Client: The target is the SPX domain of OsI_08463, a membrane protein from indica rice. Its binding site is mostly helical, with hydrophobic side chains flanked by arginines.

The target sequence is: VNFGKRLMADQLEEWKEYYINYKMMKKKVKQYVQQTQNGGRNREQVLKEFSRMLDDQIEKIVLFLLQQQGHLASRIEKLGEERALLMEQADASQISELREAYREVGIDLMKLLRFVDMNATGIRKILKKFDKRFGYKFTDYYVS

The starting design, a 72-residue minibinder, is: STKEALEFFKKQRKKFEKAHDKVSEEIEELKEMGDDSEMAKLKLYLLEDSKEHIGLPIKLAKKYEKFLKEVF

Computed backbone of the complex, before any changes:
């Protein structure tokens, strides 16, 4: 299964706008090859436009991650405070409820882990496609 | 900026690493008390859950740091 189809099938609908737009980026790389081969655009212009589009998406992804990490960190800290109180004075029902709250946070953390993995993979694949077509080592530049 | 984001995630990771170590110590202390009561067992289960879920944001922060280094 190609990555583009997997990304569209597996991405979380509620976070749809924050995933890399892989299909569009792949289409743009193809268009840039045609435009530079036909003499309509020079390679410097293409590089600048490609970098801008990718950087804009990466910035959006990073800001989303900062927000989500902050929210989850706060939830975990609050649960730790509740845990400390229950260690002094608790019944089984209260412990069970808190364990469920931890499980819910864990589900959200796993969603973020997959989100990061999918976007990182998509960015790496797009950079590789661009490098292949233009003979430039973007992956070496971005992955340092 | 990217540099500010990387510093934020690193600081978060260090914070959670310290919390993870503290919970690990609490688990060992509870086990050393030798209390076999049902409530002590439930408290131990809760501590183990807490340790596991503190471990997840550590893993996540490491992935964020790697991601930022790969794309910036």
């Amino acid at each position: 299964v190609n990555f583009g189809k997997r990304l569209m099938a597996d991405q979380l609908e509620e976070w749809k706008e924050y995933y890399i737009n892989y299909k569009m980026m792949k289409k743009k790389v193809k268009q840039y090859v045609q435009q530079t081969q036909n003499g309509g655009r020079n390679r410097e212009q293409v590089l600048k436009e490609f970098s801008r589009m990718l950087d804009d998406q990466i910035e959006k992804i990073v800001l989303f991650l900062l927000q989500q990490q902050g929210h989850l960190a706060s939830r975990i800290e609050k649960l730790g405070e509740e845990r400390a109180l229950l260690m002094e004075q608790a019944d089984a029902s209260q412990i069970s409820e808190l364990r469920e709250a931890y499980r819910e946070v864990g589900i959200d953390l796993m969603k973020l882990l997959r989100f990061v993995d999918m976007n990182a993979t998509g960015i790496r694949k797009i950079l590789k496609k661009f490098d292949k077509r233009f003979g430039y080592k973007f992956t070496d530049y971005y992955v340092s | 900026s990217t540099k500010e984001a990387l510093e934020f995630f690193k600081k978060q990771r260090k914070k959670f690493e310290k919390a993870h170590d503290k919970v690990s110590e609490e688990i060992e202390e509870l086990k050393e008390m030798g209390d076999d009561s049902e409530m002590a067992k439930l408290k131990l289960y809760l501590l183990e859950d807490s340790k596991e879920h503190i471990g997840l944001p550590i893993k996540l922060a490491k992935k964020y740091e790697k991601f930022l280094k790969e794309v910036f």

Consultant: All the structures and binding outcomes we discuss are computed, and none is measured.

Client: Characterise the first step, alanine in place of Glu26, which reaches from the binder's first helix to form a salt bridge with target Arg83.

Consultant: Predicted binding is greatly impaired, and no reliable binding arrangement emerges. Alanine cannot pair with arginine, so this charge pair probably helps anchor the binder. The start remains the current lead.

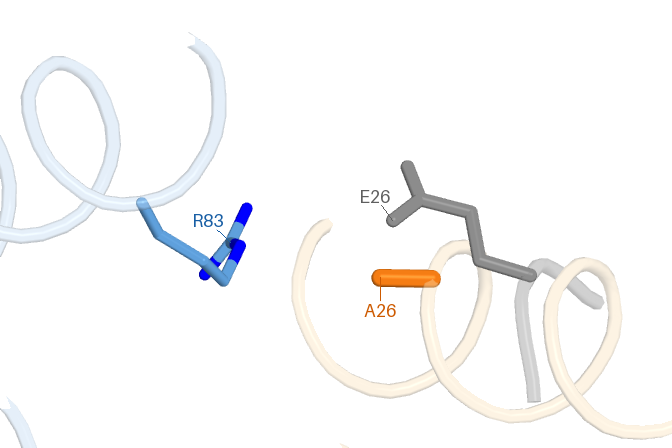
Alanine in place of binder Glu26 beside target Arg83, with the old side chain gray, the new one orange and the target's residues blue. The close-ups each come from a single predicted structure, whose polar contacts are dashed; the discussion ignores those that don't recur across predictions.

Client: Do we lose affinity with threonine in place of Phe8, tryptophan in place of Asp49 and valine in place of Phe67? Phe8 touches target Leu66 and Gln69, Asp49 pairs with target Arg99, and Phe67 rests on target Ile61, Ala120 and Ile123.

Consultant: Yes, predicted affinity falls steeply, and the binder cannot be placed with confidence. Removing two aromatic rings and a salt bridge may be too costly, though their effects cannot be separated.

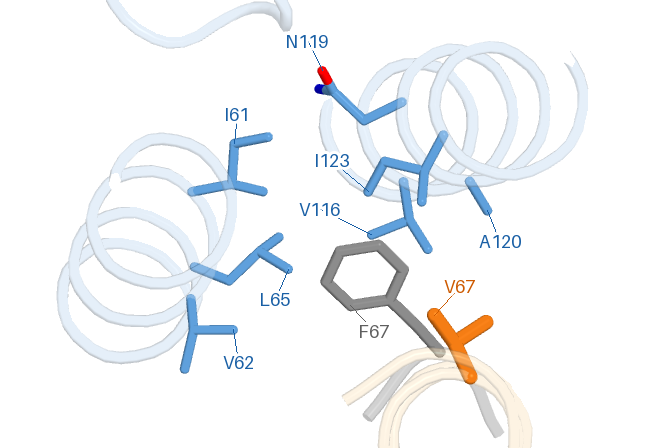
Valine in place of binder Phe67, near target Ile61, Ala120 and Ile123.

Client: Should asparagine in place of Met39 go into affinity maturation? This methionine, in the second helix, lies against target loop residues Ala90 and Asp91.

Consultant: No; it seems to undermine modelled binding severely. Asparagine only grazes Ala90, and despite some gains elsewhere, binder Leu42 and Leu46 lose contact with target Ile95 and Tyr102, respectively. A short polar side chain probably loosens this end of the interface.

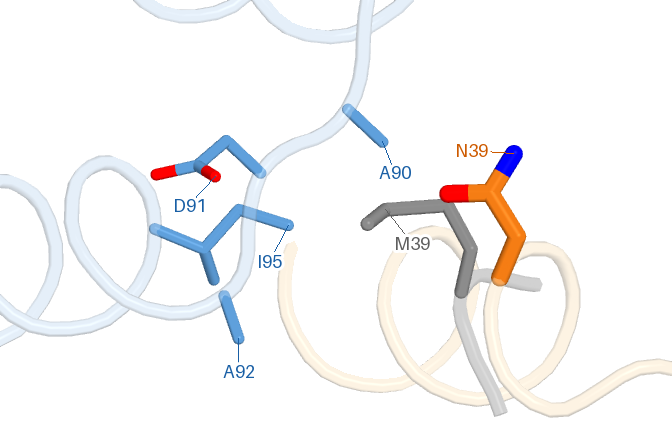
Asparagine in place of binder Met39, near target Ala90, Asp91 and Ile95.

Client: Good or bad for binding: leucine in place of Glu70, which forms a salt bridge with target Arg124?

Consultant: Neither, by prediction, so we keep the glutamate. Leucine meets target Tyr142, Val143 and Ser144 instead, which may offset the lost charge pair.

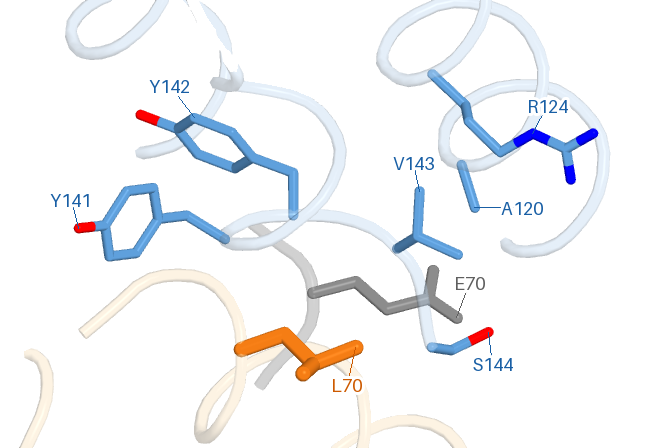
Leucine in place of binder Glu70, near target Arg124, Tyr142, Val143 and Ser144.

Client: Characterise methionine in place of Phe9, tyrosine in place of Lys43 and phenylalanine in place of His53. Phe9 touches target Leu65, Leu66 and Gln69, while Lys43 and His53 hydrogen-bond to the target backbone at Met87 and Tyr102, respectively.

Consultant: Computed binding is strongly impaired. Met9 keeps only Gln69, and both backbone hydrogen bonds vanish, although Tyr43 still touches Met87 and Phe53 meets target Tyr102, Arg103 and Gly106. Thinner packing and lost hydrogen bonds could both contribute.

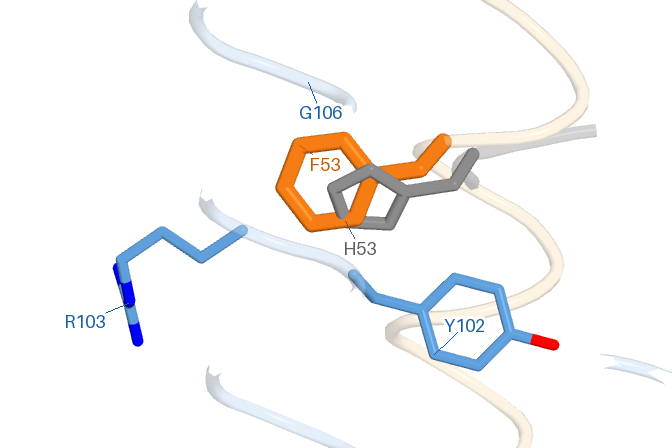
Phenylalanine in place of binder His53, near target Tyr102, Arg103 and Gly106.

Client: If we put threonine in place of Phe72, the terminal residue touching target Ile58, do we lose affinity?

Consultant: No, predicted affinity is about the same, and the current lead stays. The Ile58 contact gives way to a backbone hydrogen bond with target Tyr141, suggesting that the terminal ring is dispensable.

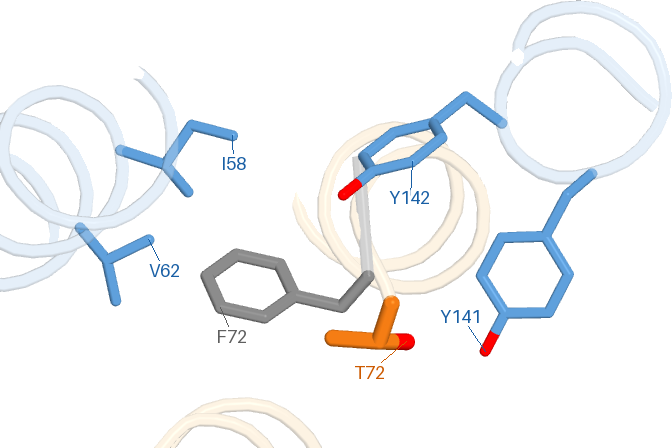
Threonine in place of binder Phe72, near target Ile58 and Tyr141.

Client: Should we take forward isoleucine in place of Phe9, leucine in place of Ser50 and leucine in place of Tyr64? Both rings touch target Leu65 and Gln69, and Ser50 hydrogen-bonds to target Arg83 and Tyr102.

Consultant: No; expected binding is far weaker, with no dependable placement of the binder. Leucine cannot make serine's side-chain hydrogen bonds and may crowd their partners, but losing the rings could matter as much.

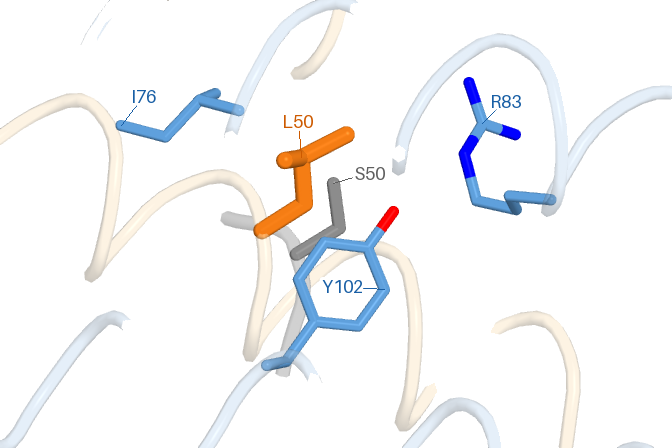
Leucine in place of binder Ser50, near target Ile76, Arg83 and Tyr102.

Client: Good or bad: valine in place of Ala5, with tyrosine in place of both Lys43 and His53? Ala5 touches target Leu66, and the other two make those hydrogen bonds to the target backbone.

Consultant: Bad, according to the prediction. Val5 adds target Val62, Tyr43 hydrogen-bonds to the backbone of target Arg83, and Tyr53 lies against target Tyr102, Arg103 and Gly106. However, binder Phe9 loses target Leu65 and binder Leu47 loses target Met87, so the added bulk may disturb the fit.

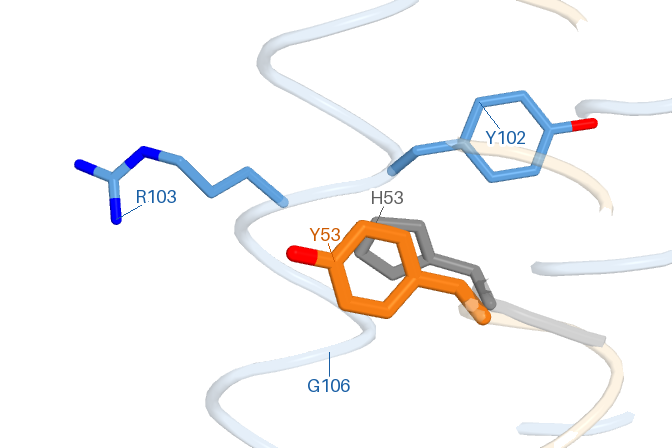
Tyrosine in place of binder His53, near target Tyr102, Arg103 and Gly106.

Client: Characterise valine in place of Lys63, which touches target Leu113 and forms a salt bridge with target Asp117.

Consultant: Modelled binding is essentially unchanged, so lysine stays. Valine sits against target Leu113 and Val116, and this hydrophobic contact may compensate for the salt bridge.

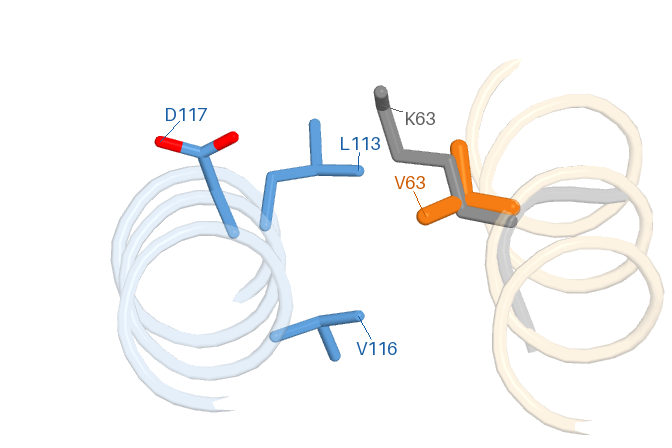
Valine in place of binder Lys63, near target Leu113, Val116 and Asp117.

Client: Do we lose affinity with glutamate in place of Tyr45, which leans on target Arg99?

Consultant: No, computed affinity holds about level. Glutamate forms a salt bridge with Arg99, perhaps adding little because binder Asp49 already pairs with it. The start is still the current lead.

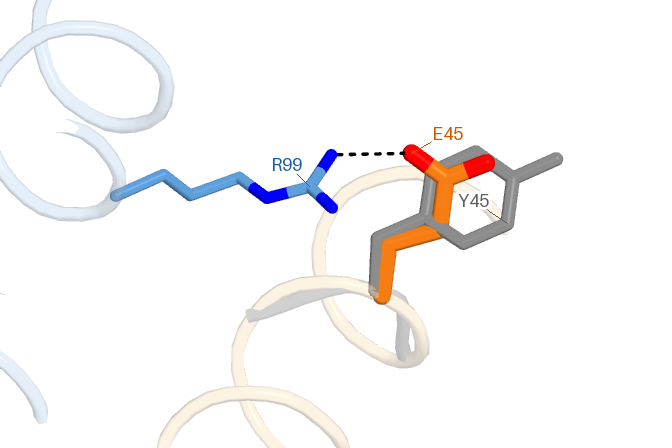
Glutamate in place of binder Tyr45, beside target Arg99.

Client: Should alanine in place of Tyr45, alanine in place of Pro57 and serine in place of Phe72 go into maturation? Tyr45 touches target Arg99, Pro57 target Ile76 and Leu109, and Phe72 target Ile58.

Consultant: Yes; this step greatly boosts predicted binding and becomes the current lead. The alanines only brush the old partners, and serine grazes target Val143. Elsewhere, binder Gln12 gains a hydrogen bond to target Gln69, and binder His53 reaches target Leu109. Proline disrupts helical hydrogen bonding, so its removal may let the second helix seat better, but no variant isolates that substitution.

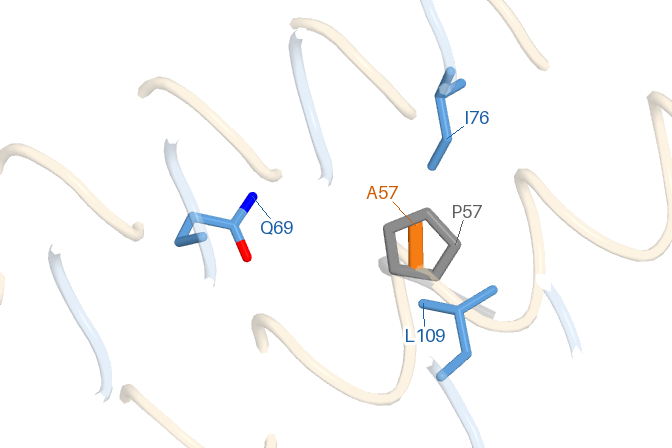
Alanine in place of binder Pro57, near target Gln69, Ile76 and Leu109.

Client: Good or bad: valine in place of His53, which now touches target Tyr102 and Leu109 and retains its hydrogen bond to the Tyr102 backbone?

Consultant: Good, though the predicted gain is slight, and it joins the current lead. Valine gives up the hydrogen bond and nestles among target Ile76, Tyr102 and Val105, a patch that probably suits a nonpolar side chain.

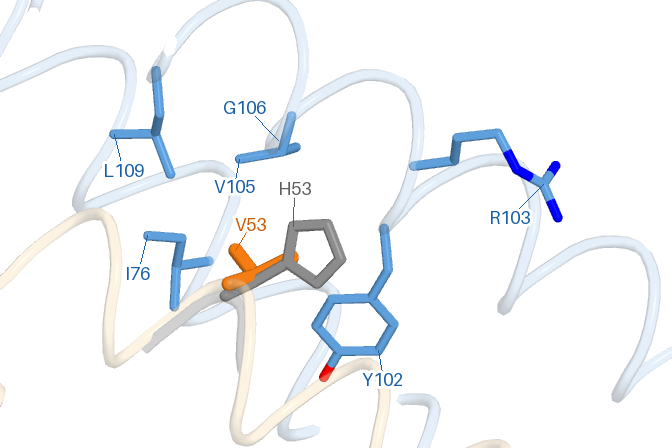
Valine in place of binder His53, near target Ile76, Tyr102 and Val105.

Client: Characterise isoleucine in place of Tyr64, which contacts target Leu65, Gln69 and Val116.

Consultant: Modelled binding improves slightly, so this substitution is carried forward. Isoleucine keeps only Leu65, and binder Gln12 loses its hydrogen bond to Gln69. The contacts do not explain the gain.

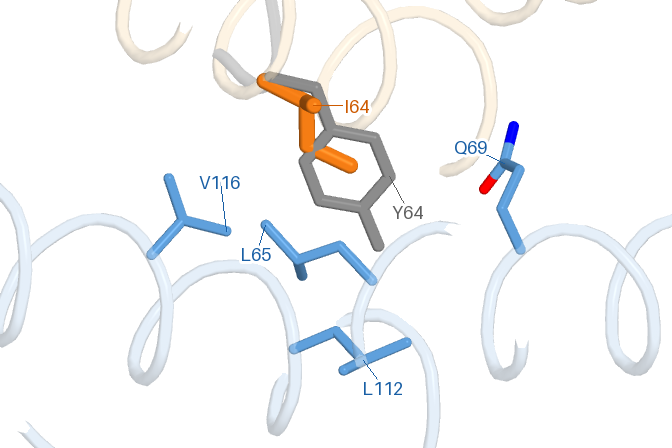
Isoleucine in place of binder Tyr64, near target Leu65, Gln69 and Val116.

Client: Do we lose affinity with phenylalanine in place of Val53, which sits among target Ile76, Tyr102 and Val105?

Consultant: No, expected affinity is roughly kept, and valine stays. The ring lies against target Tyr102, Arg103 and Gly106, apparently an even trade. That hints that Phe53 was not the main problem in the earlier triple substitution, although the surrounding design differs.

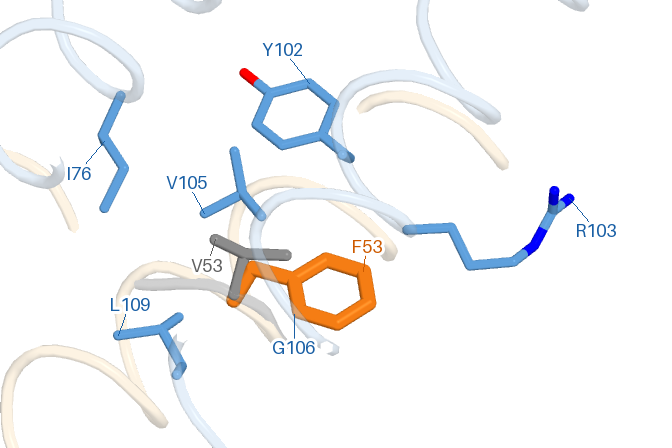
Phenylalanine in place of binder Val53, near target Ile76, Tyr102, Arg103 and Gly106.

Client: Should tyrosine in place of Leu46 go into maturation? The leucine contacts target Arg83, Ile95, Leu98, Arg99 and Tyr102.

Consultant: It is optional; predicted binding seems unaffected, and the current lead keeps leucine. Tyrosine retains those partners, adds target Met87 and hydrogen-bonds to the Arg83 backbone. Losses elsewhere, including binder Ser50's packing against Arg83, may cancel the benefit.

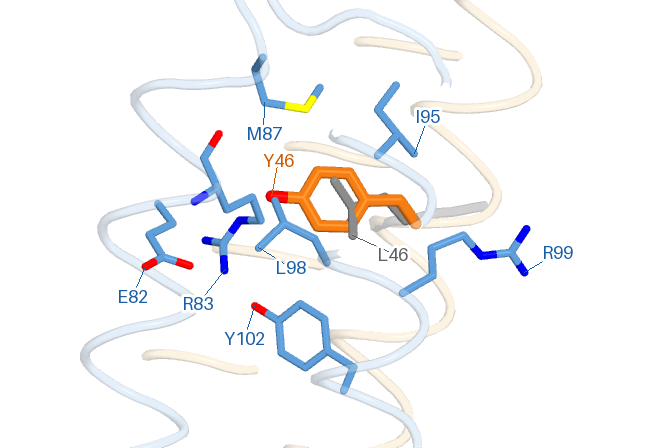
Tyrosine in place of binder Leu46, near target Arg83, Met87, Ile95 and Tyr102.

Client: Which design is best overall?

Consultant: The one carrying Ala45, Val53, Ala57, Ile64 and Ser72. It is predicted to bind far better than the start, with a confidently modelled interface.

Its sequence is: STKEALEFFKKQRKKFEKAHDKVSEEIEELKEMGDDSEMAKLKLALLEDSKEVIGLAIKLAKKIEKFLKEVS

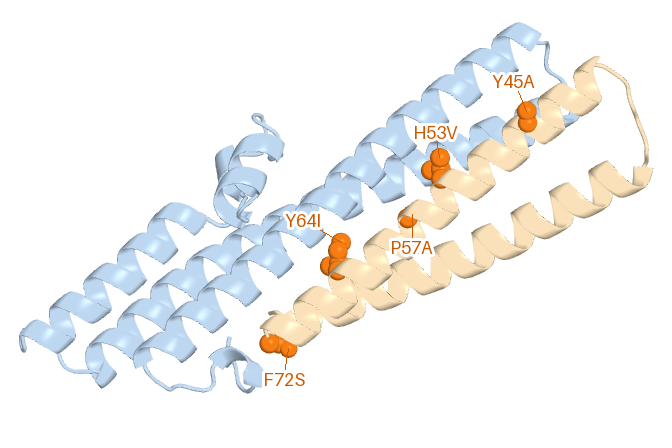
The whole final complex, with the target pale blue, the binder pale orange and side chains that differ from the start as orange spheres.

Client: What does this target want from a binder?

Consultant: The predictions favor a long hydrophobic face with a few polar anchors. Binder Phe8 and Phe9 cover the area around target Leu66, Met39 and Leu46 meet target Ile95, and Phe67 meets target Ile61 and Ile123. Binder Glu26 and Ser50 engage target Arg83, while Asp49 pairs with target Arg99.

Single substitutions argue most clearly for keeping an acid at binder position 26 and a long nonpolar side chain at 39. The case for positions 8, 9, 49, 50 and 67 rests on contacts and combined changes. Position 46 accepts leucine or tyrosine, 53 suits valine or phenylalanine, and 64 slightly prefers isoleucine to tyrosine. Small residues at 45, 57 and 72 are favored as a set, and the salt bridges at 63 and 70 can each be traded for nonpolar contact.

The predictions discourage removing the charge at 26, putting a short polar residue at 39, stripping aromatic packing and polar anchors together and, more tentatively, leaving proline within the second helix.